Biochemist: The target is the D-alanyl carrier protein from Lactobacillaceae: MDTKTVVLNILEDLSGEDLSSNLDTELFDSAILDSMDTVQLVLELEEQLDVQIPVSEFNREDWKTPQLIINQVESLK

The starting minibinder is: MSRRRRRRRRRLLSELMAALEEADEGDLDEALREFRRIKEEYSPKEVEKIVELIIIQMPEVRKILRAIVKKAEEEDQ

The predicted pose of the binder on its target:
Amino acid sequence: MDTKTVVLNILEDLSGEDLSSNLDTELFDSAILDSMDTVQLVLELEEQLDVQIPVSEFNREDWKTPQLIINQVESLK
Amino acid sequence: MSRRRRRRRRRLLSELMAALEEADEGDLDEALREFRRIKEEYSPKEVEKIVELIIIQMPEVRKILRAIVKKAEEEDQ
Repeated sequence: MDTKTVVLNILEDLSGEDLSSNLDTELFDSAILDSMDTVQLVLELEEQLDVQIPVSEFNREDWKTPQLIINQVESLK
Repeated sequence: MSRRRRRRRRRLLSELMAALEEADEGDLDEALREFRRIKEEYSPKEVEKIVELIIIQMPEVRKILRAIVKKAEEEDQ
């Protein structure tokens, strides 16, 4: 399964929303993901995509949309 | 195996958040007992990563953590 599909599945599990048609949706300021969801997001991305996300590199501005998350994870591969 | 590891990480996160909520409500004795149990059950690397994520995503946790440390120091005297 490709990175985009895995990321969107994780986001749907956390938010309850299918974001596949809205990859530029702001996730944090909109409260679609709260702080607990954000911690879970990082852990699920690492586990399901077999990547390591340094805590220092995770910030809300660079990870705030599904498209940005996909780009960040692909850069870590 | 990865499915079991995912459930273990989700449980750890939930247990940590529950202990922080107890401390925030003023039940520091119970929160400290839960933190000590968690440190015995889970590896130091698992706990450290999730705590770092919680601290970054929830800045108010720093005050709660200080209260737990103060309580632990009072018990060690």

Structural biologist: Every structure and every effect on binding here is a computer prediction, not a measurement.

Biochemist: What does the first trial, I54V+Q57R, do?

Structural biologist: It is predicted to diminish binding. Both swaps lie in the binder's third helix, one trimming a hydrophobic side chain and the other adding positive charge. Neither this variant nor the start can be placed reliably on the target, so contacts offer no explanation. The start remains the template, meaning the best design so far.

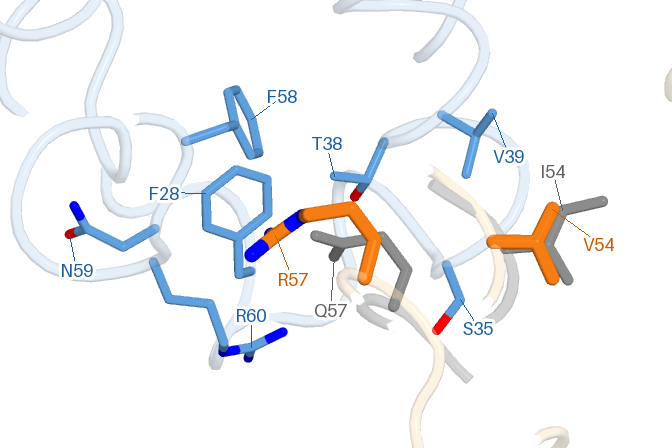
I54V+Q57R is shown with old side chains in gray, new ones in orange, and target residues including Thr38, Val39 and Phe58 in blue. Each close-up shows one of several predicted models, with close polar atoms joined by dashes; the text counts only contacts that most of the models share.

Biochemist: What about R9K+Q57L?

Structural biologist: This pair is predicted to boost binding, and a well-defined complex appears. Binder Lys9, in the first helix, forms a salt bridge with target Glu47. Binder Leu57 rests against target Thr38, Val39 and Phe58, a largely nonpolar patch that plausibly suits leucine better than polar glutamine. The swaps arrive together, so neither earns sole credit. Both enter the template.

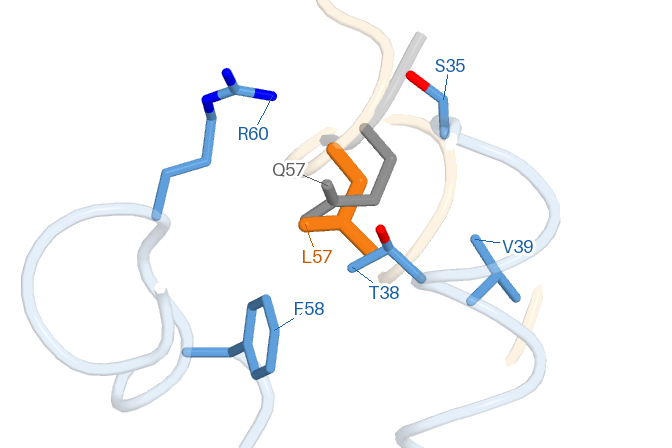
Q57L is shown with target Ser35, Thr38, Val39, Phe58 and Arg60.

Biochemist: How does L13F+M58F fare?

Structural biologist: Predicted binding diminishes sharply. In the template, first-helix Leu13 contacts target Met36 and Val39, while the binder's loop residue Met58 meets target Ser35. With phenylalanine at both positions, the binder's placement becomes uncertain. Rigid rings may fit poorly here, though either swap could be responsible.

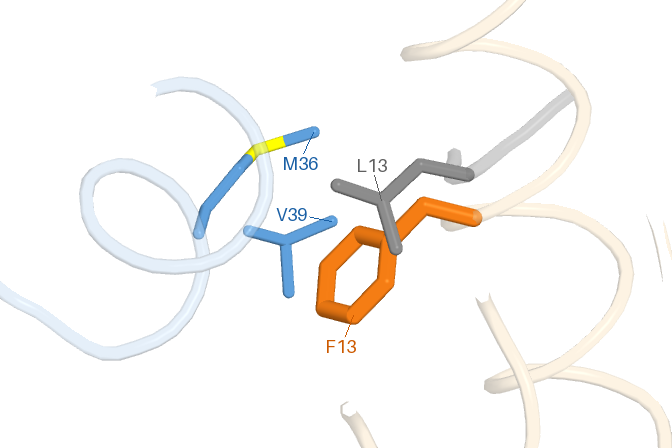
L13F is shown with target Met36 and Val39.

Biochemist: And L13D?

Structural biologist: That is expected to diminish binding greatly. A carboxylate replaces the leucine lying against target Met36 and Val39, and no dependable complex remains. Burying a charge against those nonpolar side chains is probably too costly.

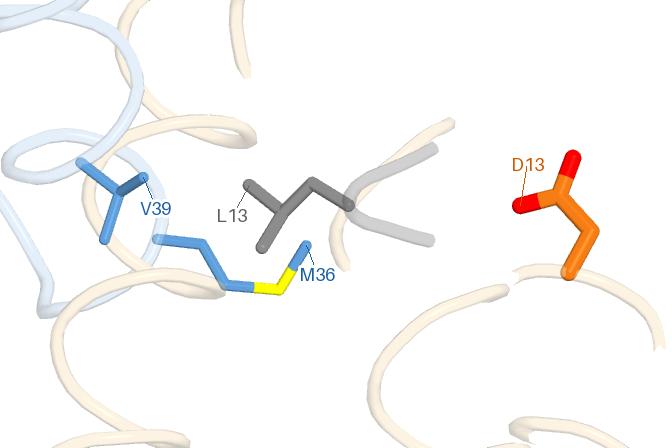
L13D is overlaid on the earlier design's pose, with target Met36 and Val39.

Biochemist: What happens with S2R+I56W?

Structural biologist: Predicted binding is essentially unchanged. Binder Ser2, in a loop, only grazes target Glu47, and arginine likewise just brushes Glu47 and Asp50. In the third helix, binder Ile56 contacts target Val55. Tryptophan keeps that contact, reaches target Ser56, and hydrogen-bonds to the backbone of Val55 and Phe58. However, binder Lys49 loses its packing against Val55, which may offset the gains. Neither swap is kept.

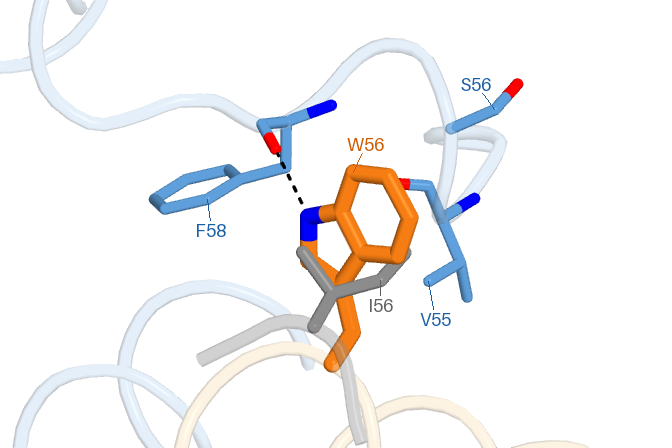
I56W is shown with target Val55, Ser56 and Phe58.

Biochemist: What comes of K9E+L13N?

Structural biologist: It is predicted to diminish binding, and the binder no longer has a clear position. Glutamate replaces the lysine paired with target Glu47, presumably turning attraction into repulsion, while asparagine offers a polar amide to target Met36 and Val39. Either mismatch could account for the loss.

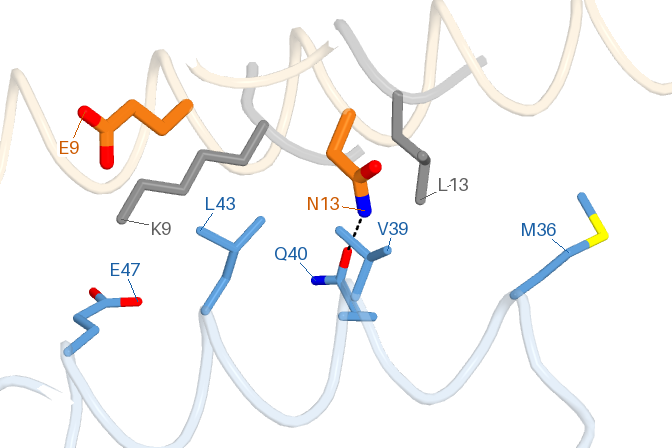
K9E+L13N is shown with target residues including Met36, Val39 and Glu47.

Biochemist: And L57P?

Structural biologist: Modelled binding diminishes. Binder Leu57 covers target Thr38, Val39 and Phe58, whereas the proline variant has no reliable placement. Proline has less reach and lacks the backbone hydrogen-bond donor that helices use, so it may both uncover the patch and distort the third helix.

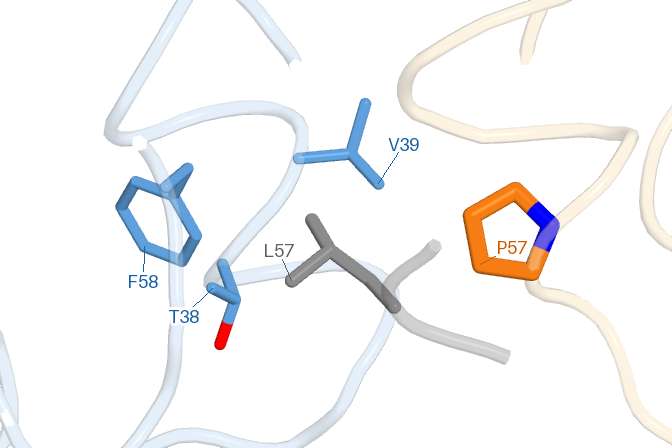
L57P is overlaid on the earlier design's pose, with target Thr38, Val39 and Phe58.

Biochemist: What does K49R do?

Structural biologist: It is predicted to boost binding greatly, and joins R9K+Q57L in the template. Like lysine, this third-helix arginine forms a salt bridge with target Glu46 and a hydrogen bond to the backbone of target Ile53, though it gives up the packing against Val55.

The gains appear in the first helix. Binder Arg10 adds a salt bridge with target Asp13 and a backbone hydrogen bond to target Gln40, which also bonds to binder Ser14. Meanwhile, binder Arg5 loses its bridge to target Glu47, and binder Leu13 leaves target Met36 and Val39. Arginine's longer reach and broad charged group may hold the same polar partners while letting the binder settle differently.

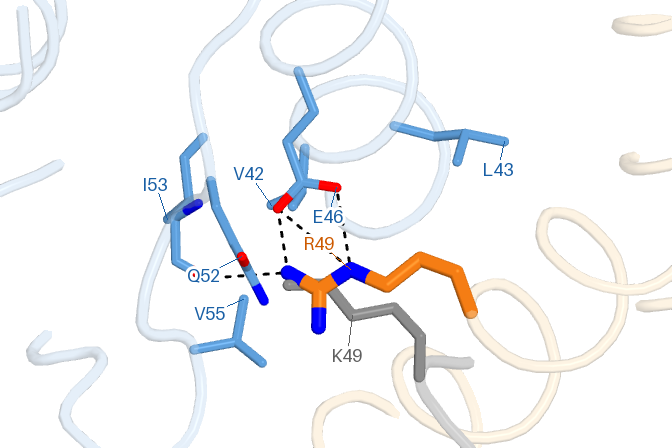
K49R is shown with target residues including Glu46, Ile53 and Val55.

Biochemist: How about D29E+D76E?

Structural biologist: There is little change in predicted binding. These positions, in the binder's second and fourth helices, make no lasting target contact before or after, and both keep their negative charge. The template stays as it is.

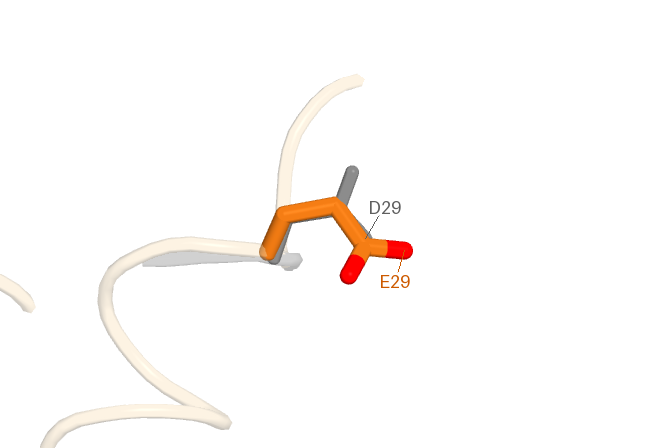
D29E is shown, with no target residue near enough to draw.

Biochemist: What is the effect of I56F?

Structural biologist: Computed binding diminishes steeply. Phenylalanine still contacts target Val55, as isoleucine does, but the first helix changes partners. Binder Arg10 and Ser14 lose their hydrogen bonds to target Gln40, and binder Met17 leaves target Val39. Instead, binder Arg5 and Arg6 engage target Glu47, and binder Leu13 returns to Val39. Since the larger tryptophan is tolerated alongside S2R in the earlier template, bulk alone is an unlikely explanation. The ring may disturb the particular arrangement that comes with Arg49.

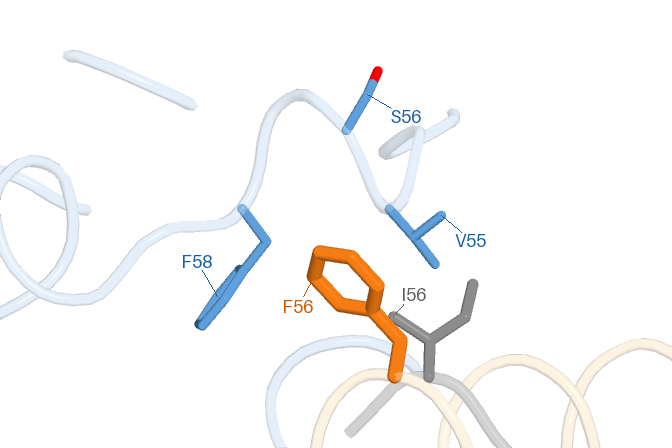
I56F is shown with target Val55, Ser56 and Phe58.

Biochemist: And A67L?

Structural biologist: Binding is expected to stay about the same. Neither alanine nor leucine at this position in the binder's fourth helix touches the target consistently, so the extra hydrophobic surface finds no partner there. The swap is not carried forward.

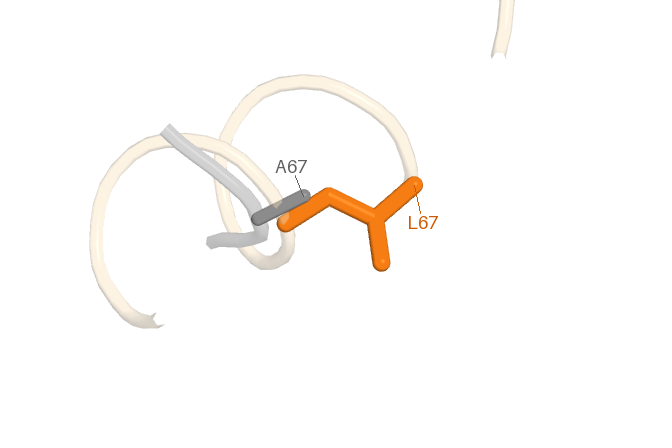
A67L is shown, with no target residue within drawing range.

Biochemist: How does I50V turn out?

Structural biologist: It is predicted to diminish binding substantially. Both side chains reach target Leu43 from the third helix, but with valine, binder Arg10 and Ser14 lose their bonds to target Gln40, and binder Arg6 comes off target Glu44. New contacts from binder Leu13 to target Val39 and binder Glu60 to target Ser35 do not compensate. Isoleucine's extra carbon may help set how the helices sit on the target.

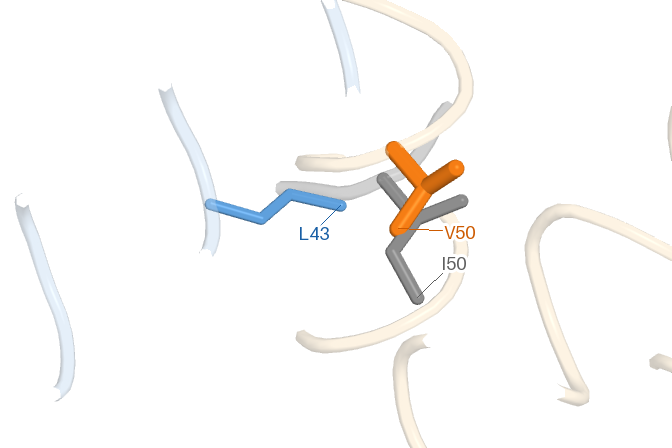
I50V is shown with target Leu43.

Biochemist: What about the combination I50V+I56F?

Structural biologist: Together they also greatly diminish predicted binding, so neither rescues the other. They still touch target Leu43 and Val55, respectively. Yet both hydrogen bonds to target Gln40 disappear, along with binder Arg10's bridge to target Asp13. Binder Arg5 regains target Glu47, and binder Leu13 regains target Met36 and Val39, resembling the arrangement before K49R.

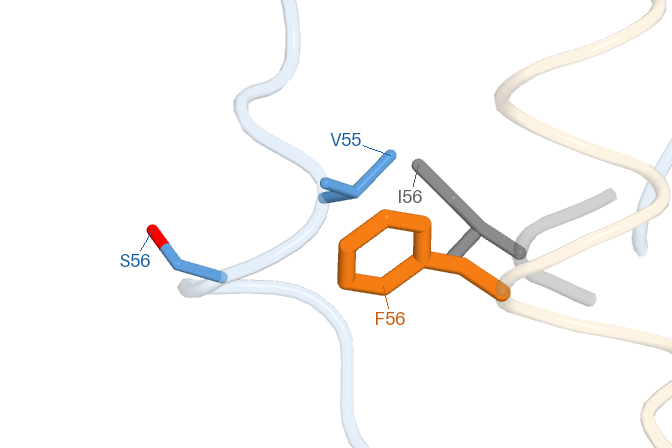
I56F from the paired swap is shown with target Val55 and Ser56.

Biochemist: What does the trial of F35Y+I64L give?

Structural biologist: Modelled binding is greatly diminished. These positions in the binder's second and fourth helices have no persistent target contact in either form. Even so, binder Arg10 and Ser14 lose their bonds to target Gln40, the bridge to target Asp13 breaks, and binder Arg5 and Arg6 meet target Glu47. Altered packing within the binder is possible, but direct contacts do not explain the shift.

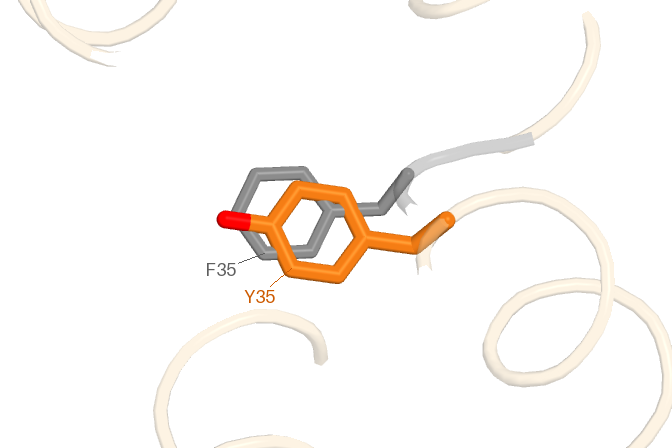
F35Y is shown with the old binder overlaid on the new pose and no target residue close enough to draw.

Biochemist: And R6T?

Structural biologist: The swap is expected to diminish binding severely. Threonine keeps this first-helix position against target Glu44 but removes a positive charge beside an acidic surface, which may loosen the helix's placement. The bridge to target Asp13 and both bonds to Gln40 are lost, while binder Arg5, Leu13 and Glu60 pick up target Glu47, Val39 and Ser35, respectively.

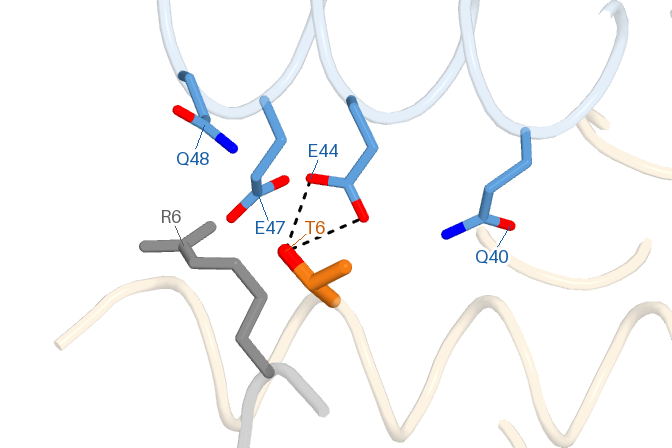
R6T is shown with target Gln40, Glu44, Glu47 and Gln48.

Biochemist: What happens with S14R?

Structural biologist: Predicted binding diminishes sharply. Binder Ser14 hydrogen-bonds to target Gln40 from the first helix, whereas arginine finds no stable partner, perhaps because it is too long. Binder Arg10 also loses its bonds to target Asp13 and Gln40, and binder Met17 leaves target Val39. Binder Leu13 moves onto Val39, and binder Arg5 and Arg6 onto target Glu47, without making up the loss.

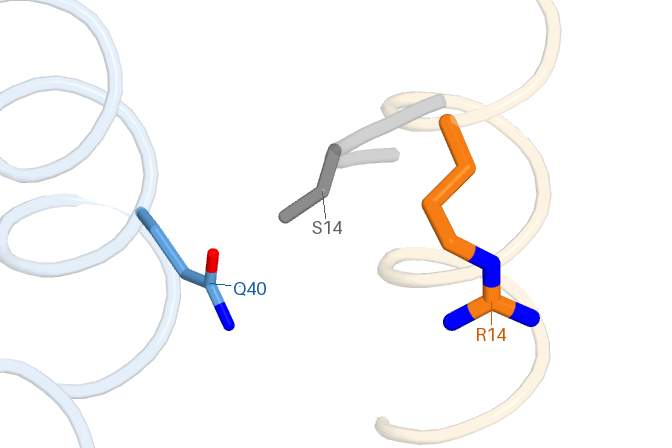
S14R is shown with target Gln40.

Biochemist: Which design is best overall?

Structural biologist: R9K+K49R+Q57L, which is predicted to boost binding greatly over the start and has a confidently modelled interface: MSRRRRRRKRRLLSELMAALEEADEGDLDEALREFRRIKEEYSPKEVERIVELIIILMPEVRKILRAIVKKAEEEDQ

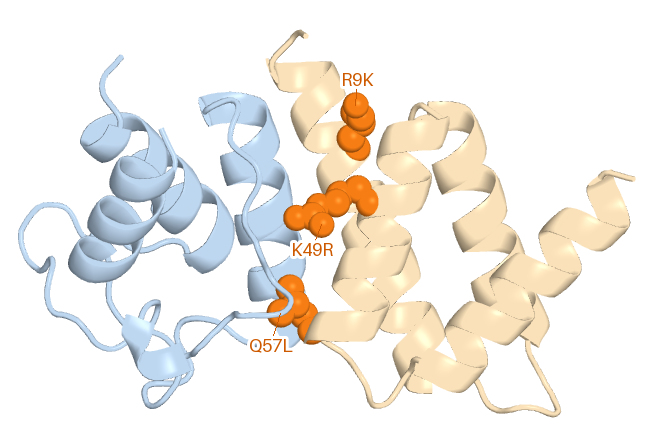
The final complex shows the target in pale blue and the binder in pale orange, with side chains that differ from the start as orange spheres.

Biochemist: So what does this target want from a binder?

Structural biologist: The predictions favor a hydrophobic center with positive charges around it. Binder Met17, Ile50, Leu53, Ile54, Ile56, Leu57 and Met58 supply nonaromatic side chains to a target surface built around Met36, Val39, Val42, Leu43, Val55 and Phe58. At the rim, binder Lys9 pairs with target Glu47, binder Arg10 with target Asp13 and Glu44, and binder Arg6 lies against Glu44. Binder position 49 favors arginine over lysine for holding target Glu46 and the Ile53 backbone. Target Gln40 is met by the binder's small, polar Ser14, its Arg10 and its nonpolar Leu13.

In the binder, the predictions argue against aspartate at 13, proline at 57, threonine at 6, arginine at 14, valine at 50 and phenylalanine at 56. Even conservative swaps away from the interface deserve caution. Above all, they favor preserving the hydrogen bonds to target Gln40, which are lost in every trial that diminishes the predicted binding of the Arg49 template.